Mutating a minibinder against ribosome hibernation promoting factor

The target was ribosome hibernation promoting factor from Planctomycetota.

Target sequence: MQLNMTGRHIDISDAMRDYSQGKVDKLARYYDRITSVDVICEQEASRYRVEMVVRADHKHTFVAHVDASEFYEAVDLLVDKMGRQLTDHKDKVRNRKHSKTGLRMPEAE

Starting binder sequence: GEEYDDKYKATLLYVKGEFIFSVEEYDKDTDSFEPLFSQETEVKSLKDGIAYVEGYYEGDDEDEPSYYYKVYFKQVSDHRWDLLYMELEEE

Here is the predicted structure of the unmutated complex.
């Protein structure tokens, strides 16, 4: 499975790449139509934000992110989160109210 | 306060020269944000760190709804924008 990793303000070591590749390869157990995976890892002070973009057949795109205090923990959590999203893909039918009136020129929170 | 207005979360990412729009919806039963949809999108306007995004997400099958969206984002890093304002219409 093709994995591209980018570090923002952090150097991605060979060990980090190998660990991440091994975890990302497990996503194929849950969804066999994955074509590519991009991972962006950013470190700010003592925190890591790791974002994942999974591309699959029929131009499906899945995005997840996590924040954690350690890189390997962040990768573990992120792969778990993406795995759940991929397995639930078909069941994203929404019965809830989705109409949304935006505020005029809002402040997001 | 802000939690009741946070039924949706949205993020704009810039990855390998492409903008990717993603949306999550709050699920009261699980007390968590669950993914709604994501896709590559076009930024219609980018000025003073504010990105305007407008697009259409076509649901994949009969059980997945389609959405029309108009969204303003504020840049927070070289690859990520945070939500300012969103209109999301289920089709």
């Amino acid at each position: 499975m093709q994995l591209n990793m980018t570090g923002r303000h952090i150097d991605i070591s060979d060990a980090m790449r190998d660990y991440s590749q091994g975890k990302v390869d497990k996503l194929a157990r849950y969804y066999d139509r994955i074509t590519s995976v991009d991972v962006i890892c950013e470190q700010e002070a003592s925190r890591y934000r790791v974002e994942m973009v999974v591309r699959a057949d029929h131009k499906h795109t899945f995005v997840a992110h996590v924040d954690a205090s350690e890189f390997y923990e962040a990768v573990d959590l992120l792969v778990d989160k993406m795995g759940r999203q991929l397995t639930d893909h078909k069941d994203k039918v929404r019965n809830r109210k989705h109409s949304k009136t935006g505020l005029r020129m809002p402040e997001a929170e | 306060g802000e939690e009741y207005d946070d039924k949706y979360k949205a993020t704009l990412l810039y990855v390998k020269g492409e903008f990717i729009f993603s949306v999550e919806e709050y699920d009261k039963d699980t007390d968590s944000f669950e993914p709604l949809f994501s896709q590559e999108t076009e930024v219609k306007s980018l000025k003073d760190g504010i990105a305007y995004v407008e697009g259409y997400y076509e649901g994949d099958d009969e059980d997945e709804p389609s959405y029309y969206y108009k969204v303003y984002f504020k840049q927070v890093s070289d690859h990520r924008w945070d939500l300012l304002y969103m209109e999301l219409e289920e089709e």

All structures and binding changes described here were predicted by computation, not observed in experiments.

The first step changed the binder's Leu36 to His and Pro65 to Asp. Leu36, on strand 3, only grazed the target's Lys92, and Pro65, in a loop, made no lasting contact. Predicted binding was essentially unchanged, so the starting design was kept. Neither new residue engaged the target, and although the binder settled differently, these positions appeared to contribute little.

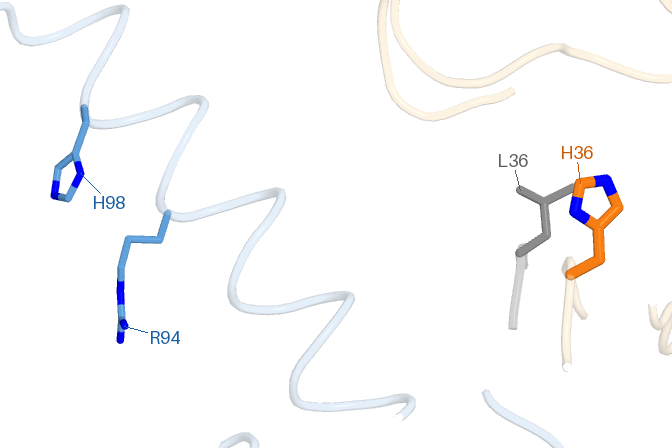
Leu36 to His, with the old side chain in gray, the new one in orange, and the target's Arg94 and His98 in blue. These views use one predicted model apiece and draw its polar contacts as dashes; the description keeps to bonds found in a majority of the models.

Step 2 mutated Glu18 to Trp on strand 2, where the glutamate formed a salt bridge with the target's Arg55. This left predicted binding about the same. The tryptophan merely brushed Arg55 in a shifted pose, suggesting that this particular salt bridge was dispensable.

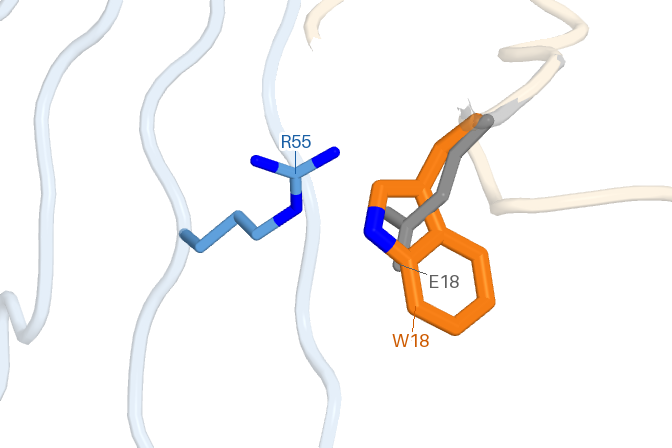
Glu18 to Trp beside the target's Arg55, with the old binder overlaid on the new pose.

Next came Arg80 to Glu on strand 7. The arginine formed salt bridges with the target's Glu42 and Glu51 and lay against its Arg49 despite their shared charge. Predicted binding was reduced. Both bridges disappeared and the new carboxylate sat near Glu42, probably turning attraction into repulsion.

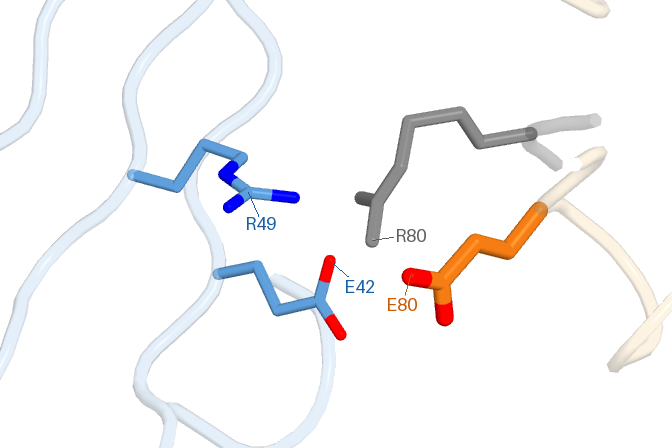
Arg80 to Glu near the target's Glu42 and Arg49, with the old binder overlaid on the new pose.

Step 4 changed the same bridging residue, Arg80, to Tyr. The mutation reduced predicted binding. The ring rested against the target's Arg49 and Glu51 but could form no salt bridge. With both an acidic and a neutral replacement falling short, the positive charge was the likely asset here.

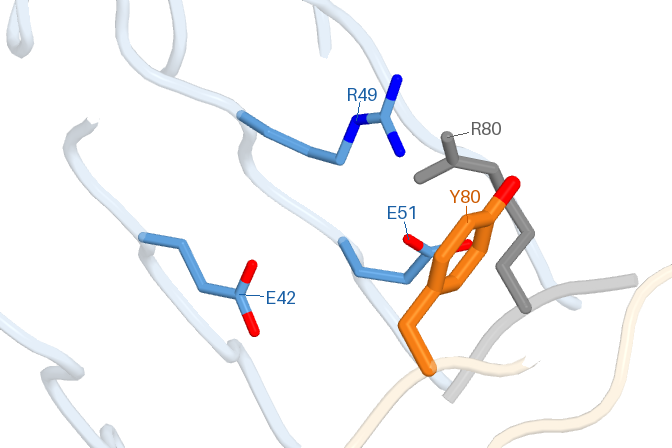
Arg80 to Tyr among the target's Glu42, Arg49 and Glu51.

In step 5 the mutation was Glu40 to Ala, on strand 3. Like Glu18, this glutamate paired with the target's Arg55. Predicted binding was reduced. Alanine lost the salt bridge and scarcely reached the target's Thr61, while the binder's His79 slipped off the target's Ile40 and Glu42. Of the two acids facing Arg55, Glu40 seemed the more important.

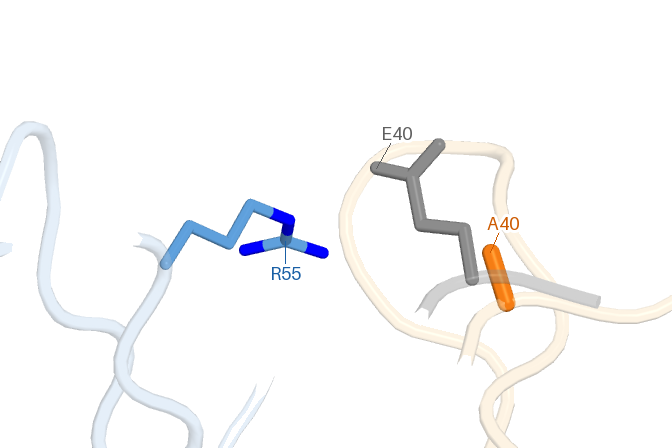
Glu40 to Ala beside the target's Arg55.

Step 6 combined Tyr85 to Ile with Leu88 to Ser, both on strand 7. Tyr85 had no stable partner on the target, and Leu88 just reached the target's Lys100. There was no appreciable change in predicted binding. Neither replacement held a contact, consistent with this end of the strand lying outside the main interface.

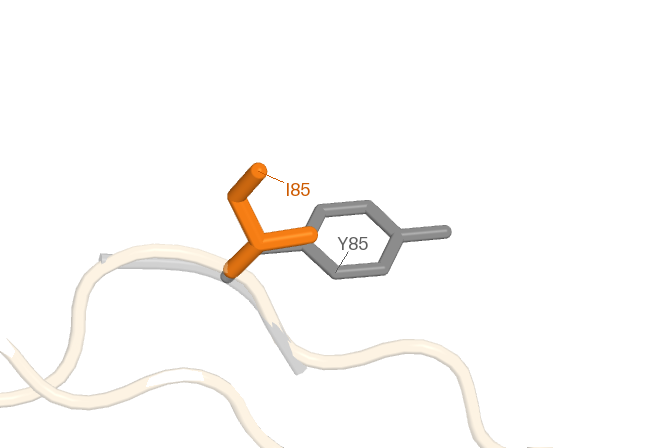
Tyr85 to Ile, with the old binder overlaid on the new pose and no target residue near enough to draw.

Step 7 paired Glu40 to Tyr, at the salt bridge to the target's Arg55, with Tyr85 to Glu, away from the interface. Together they reduced predicted binding. Tyr40 only skimmed the target's Arg55 and Thr61, Glu85 found no partner, and the binder's Glu18 also lost its bridge to Arg55. The mutations were not separated, but the earlier alanine result pointed to the missing charge at position 40.

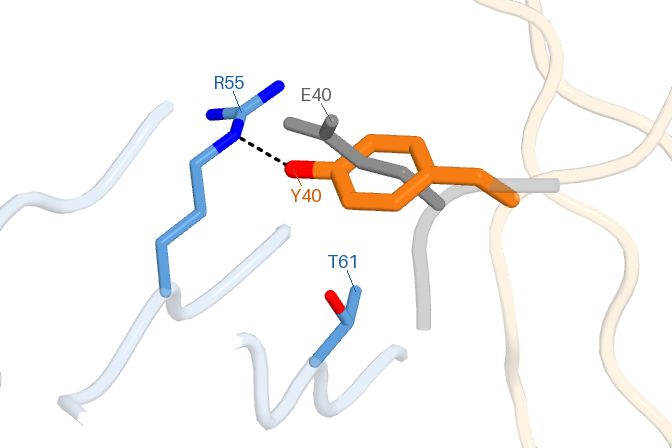
Glu40 to Tyr near the target's Arg55 and Thr61.

Step 8 changed Leu13 to Val on strand 1, where the leucine leaned on the target's Glu51. Predicted binding was reduced. Valine made only glancing contacts with the target's Ile40, Glu51, Val53 and Val63, and the binder's Asp78 lost its salt bridge to the target's Arg8. The shorter side chain probably filled the space over this largely hydrophobic patch less well.

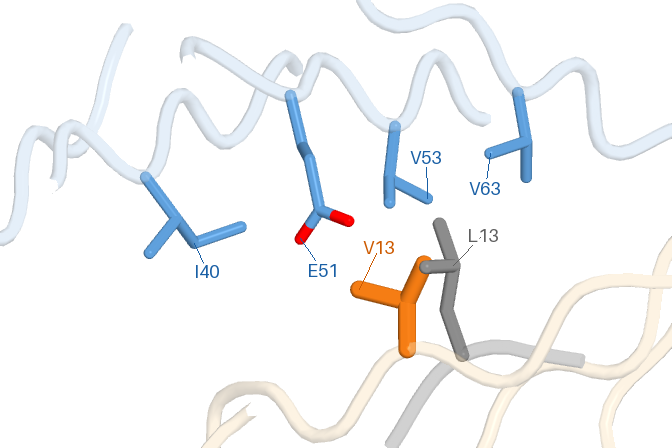
Leu13 to Val facing the target's Ile40, Glu51, Val53 and Val63.

Leu88 to Thr followed in step 9, replacing the leucine that lightly touched the target's Lys100. Predicted binding stayed about level. Threonine, like serine before it, made no persistent contact. The binder's Arg80 lost its bridge to the target's Glu42 as the pose moved, which suggested that its pairing with Glu51 could suffice.

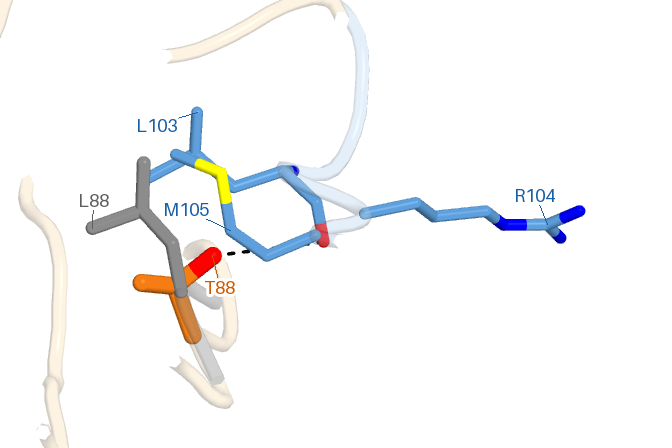
Leu88 to Thr near the target's Leu103, Arg104 and Met105, with the old binder overlaid on the new pose.

Step 10 mutated Met86 to Thr, at a strand 7 position with no regular target contact. Predicted binding was effectively unchanged, and the starting sequence remained the best design so far. Threonine also stayed clear of the target, so there was presumably little to gain or lose.

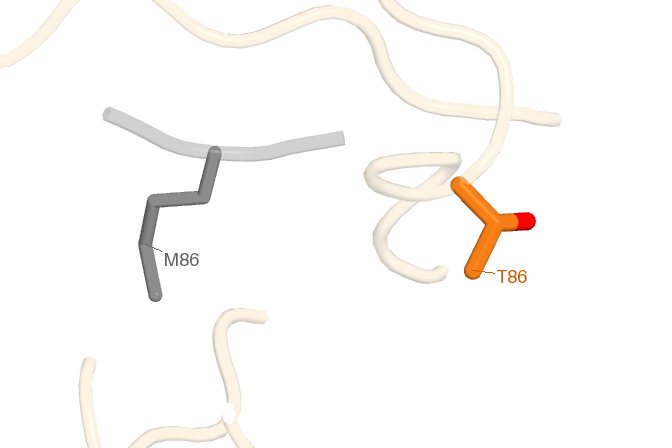
Met86 to Thr, with the old binder overlaid on the new pose and no target residue within drawing range.

Step 11 changed Ser22 to Ala on strand 2, where the serine sat against the target's Val63. Predicted binding improved, and this became the best design so far. Alanine kept the same contact, so no new partner explained the gain. A plausible reason is that a methyl group suits a valine neighbour better than a hydroxyl, which is costly to strip of water.

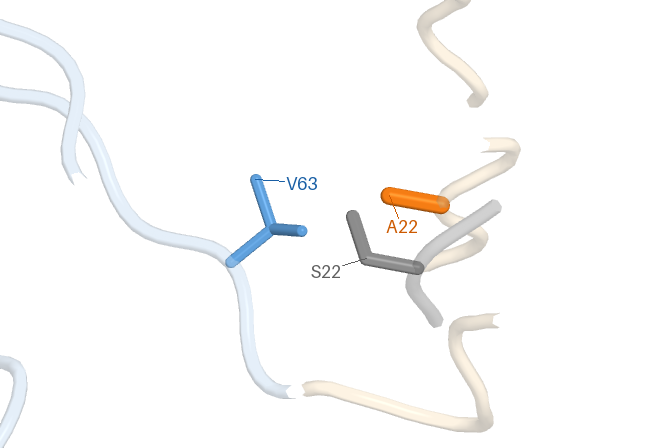
Ser22 to Ala against the target's Val63.

On that background, step 12 added Lys16 to Gln and Ser38 to Ala. Lys16, in a loop, touched the target's Asn4 and formed a salt bridge with its Asp38, while Ser38, on strand 3, met the target's Thr61. The pair improved predicted binding, and both were carried forward. Gln16 kept the Asn4 contact without the salt bridge, and Ala38 lay against both Thr61 and Val63. The binder's Glu64 also gained a bridge to the target's Lys92. Another small nonpolar residue near Val63 may have helped, but neither mutation could be credited alone.

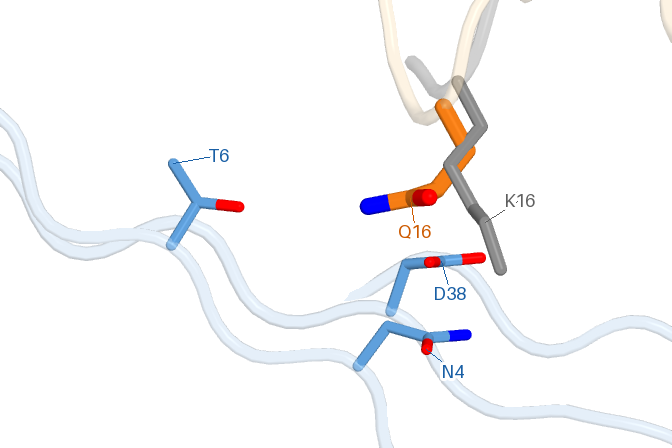
Lys16 to Gln near the target's Asn4, Thr6 and Asp38.

Step 13 altered adjacent loop residues, Asp63 to His and Glu64 to Trp. Asp63 had no settled contact, whereas Glu64 formed salt bridges with the target's Lys92 and Arg96. Predicted binding was reduced. Trp64 rested on the target's Val93, and His63 brushed its Val93 and Arg94. Removing two acids beside this basic stretch may have cost more than the new packing returned.

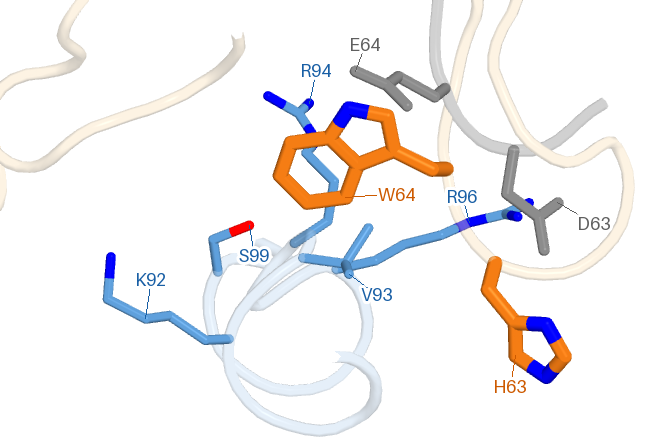
Glu64 to Trp and Asp63 to His near the target's Lys92, Val93, Arg94 and Arg96.

Step 14 brought Asp6 to Glu and Glu91 to Asp in loops, with Phe73 to Leu and Ser77 to Ala on strand 6. Only Ser77 reached the target, faintly, at Arg8 and Glu42. Predicted binding improved, and all four entered the best design so far. Ala77 grazed Glu42, and the others still made no firm contact. Elsewhere, the binder's His79 gained a hydrogen bond to the target's Glu51 and its Glu18 regained the bridge to Arg55, while its Glu64 parted from Lys92. The benefit may have been indirect, and could not be assigned to one mutation.

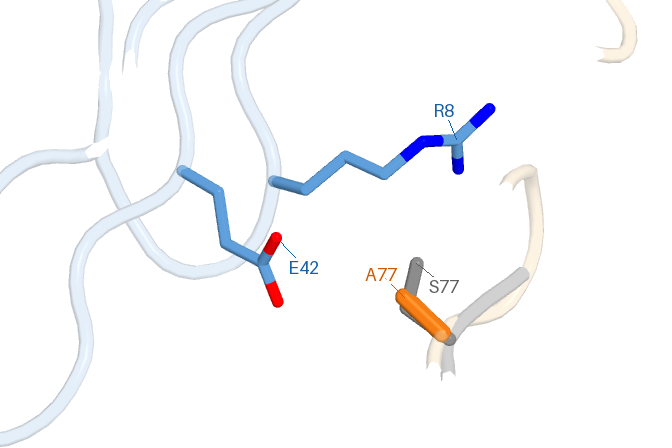
Ser77 to Ala near the target's Arg8 and Glu42.

Step 15 combined Leu13 to Phe, Gln16 to Gly, Val23 to Phe and Ala38 to Asn. Leu13 now lightly touched the target's Glu51, Val53 and Val63, Gln16 met its Asn4, and Ala38 lay on its Thr61 and Val63. Val23, on strand 2, had no steady partner. Predicted binding was greatly reduced. The binder could not be placed reliably, so there were no new contacts to interpret. Crowding at positions 13 and 38 was one possible cause.

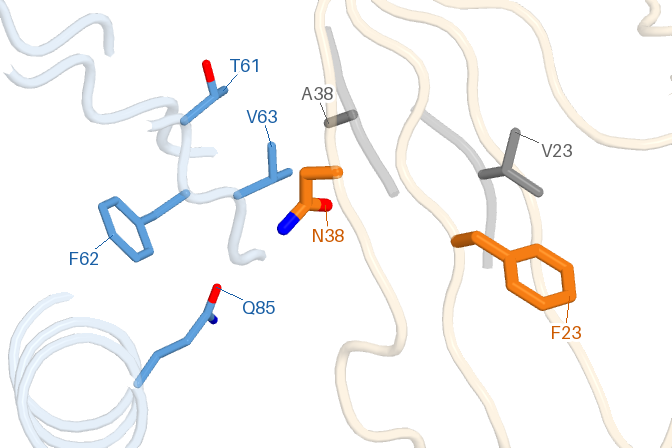
Ala38 to Asn and Val23 to Phe with the target's Thr61, Phe62, Val63 and Gln85.

In step 16, Ala38 to Leu came with three loop mutations: Asp61 to Thr, Glu62 to Leu and Asp78 to Glu. Ala38 contacted the target's Thr61 and Val63, Asp61 rested on its Arg96, Asp78 skimmed its Arg8, and Glu62 held no contact. The reduction in predicted binding was large, and again no trustworthy pose emerged. This step and the previous one both enlarged Ala38, hinting at limited room there, though neither isolated it.

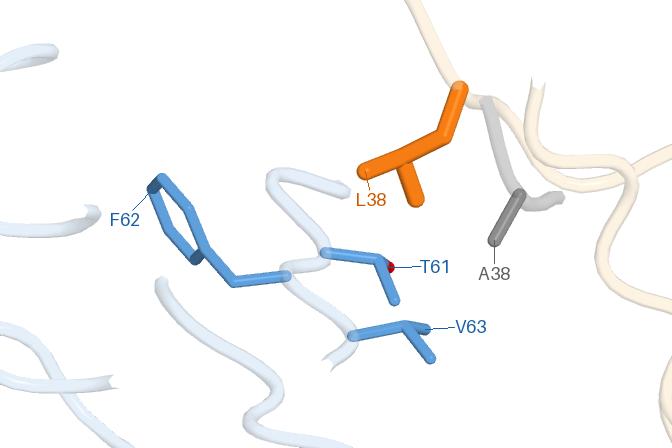
Ala38 to Leu with the target's Thr61, Phe62 and Val63.

Step 17 introduced Leu13 to Gln, Glu24 to Val, Asp63 to Glu and Ala77 to Leu. Leu13 sat loosely over the target's Glu51, Val53 and Val63, Asp63 now lay against its Arg96, and Ala77 grazed its Glu42. Glu24, on strand 2, was unengaged. Predicted binding was sharply reduced. Gln13 hydrogen bonded to Glu51, Glu63 added a backbone hydrogen bond with Arg96, Leu77 pressed on Glu42, and Val24 stayed free. The binder's His79, however, lost its bond to Glu51. A polar residue at position 13 may have competed for Glu51 while suiting the nearby valines poorly.

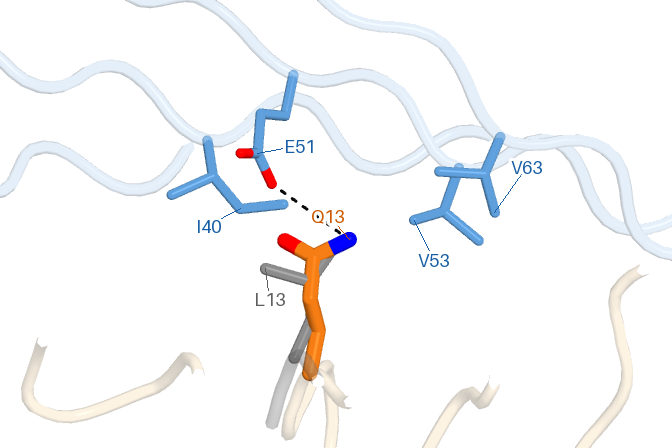
Leu13 to Gln facing the target's Ile40, Glu51, Val53 and Val63.

Step 18 changed Glu64 to Ala, at a loop position that by now had no lasting target contact. Predicted binding was about unchanged, and the mutation was not kept. Alanine settled against the target's Arg96 without evident benefit. The glutamate thus seemed dispensable in this design, a caution against blaming step 13 on its charge alone.

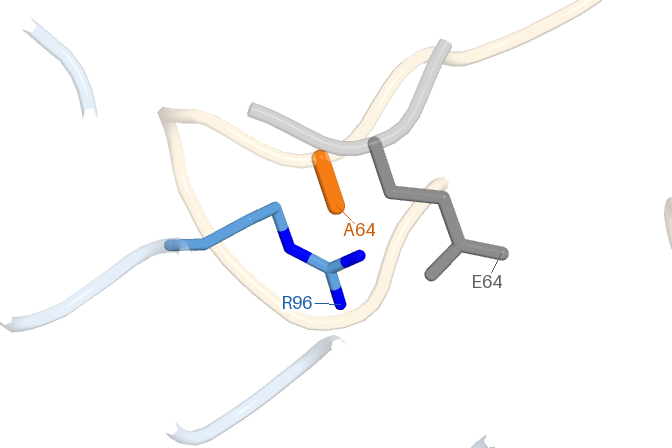
Glu64 to Ala beside the target's Arg96.

Step 19 combined Leu13 to Ser and Val15 to Met on strand 1 with Asp60 to Ser and His79 to Tyr in loops. Leu13 brushed the target's Glu51, Val53 and Val63, Val15 covered its Asp38 and Ile40, and Asp60 hydrogen bonded to its His60. His79 lay on the target's Arg8 and Ile40 and bonded to Glu51. These mutations greatly reduced predicted binding. Met15 reached further, to Glu51 and Val53, while Ser13 and Tyr79 hydrogen bonded to Glu51 and Glu42 respectively. But Ser60 lost the bond to His60, and the binder's Glu18 and Arg80 lost their bridges to Arg55 and Glu51. The added contacts probably displaced better ones, though no single mutation could be blamed.

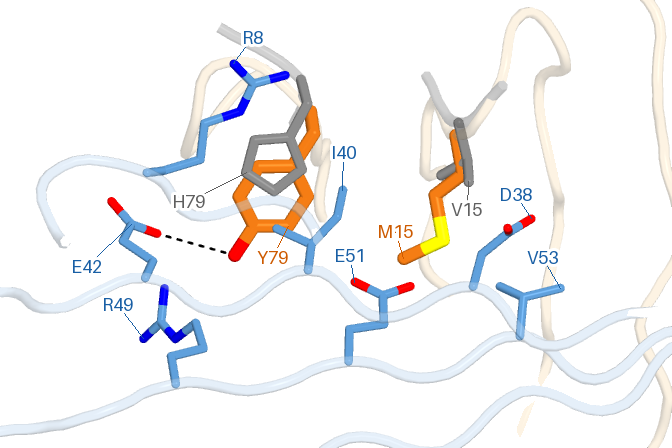
Val15 to Met and His79 to Tyr among the target's Arg8, Asp38, Ile40, Glu42, Glu51 and Val53.

The best design overall came from step 14, with predicted binding greatly improved over the start and a confidently modelled interface. It carried Asp6 to Glu, Lys16 to Gln, Ser22 to Ala, Ser38 to Ala, Phe73 to Leu, Ser77 to Ala and Glu91 to Asp.

Final binder sequence: GEEYDEKYKATLLYVQGEFIFAVEEYDKDTDSFEPLFAQETEVKSLKDGIAYVEGYYEGDDEDEPSYYYKVYLKQVADHRWDLLYMELEED

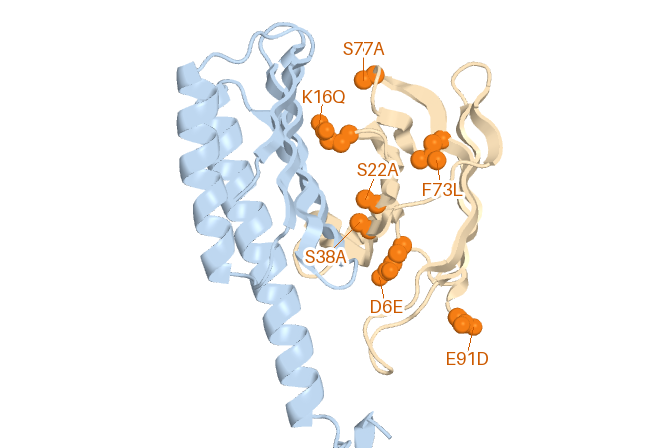
The final complex, with the target in pale blue, the binder in pale orange and the mutated side chains as orange spheres.

For this target, the predictions favored a close nonpolar fit against its strands, bordered by complementary charges. That meant small residues at binder positions 22 and 38, over the target's Val63 and Thr61, with the clearest evidence for Ala22. Leucine was preferred at position 13, and Val15 covered the target's Asp38 and Ile40. Around these, the predictions favored an acid at position 40 for the target's Arg55 and arginine at position 80 for its Glu42 and Glu51. The best design also held hydrogen bonds from His79 to the target's Glu51 and from Asp60 to its His60, with loop acids beside its Arg96, though these residues were never mutated alone.

The predictions disfavored removing the charge at binder position 40 or 80 and shortening Leu13. Less certainly, because other mutations came along, they argued against a polar residue at 13 or a larger one at 38. Positions 18, 85, 86 and 88 tolerated change, and extra contacts brought no predicted gain when they came at the expense of the existing network around the target's Glu51.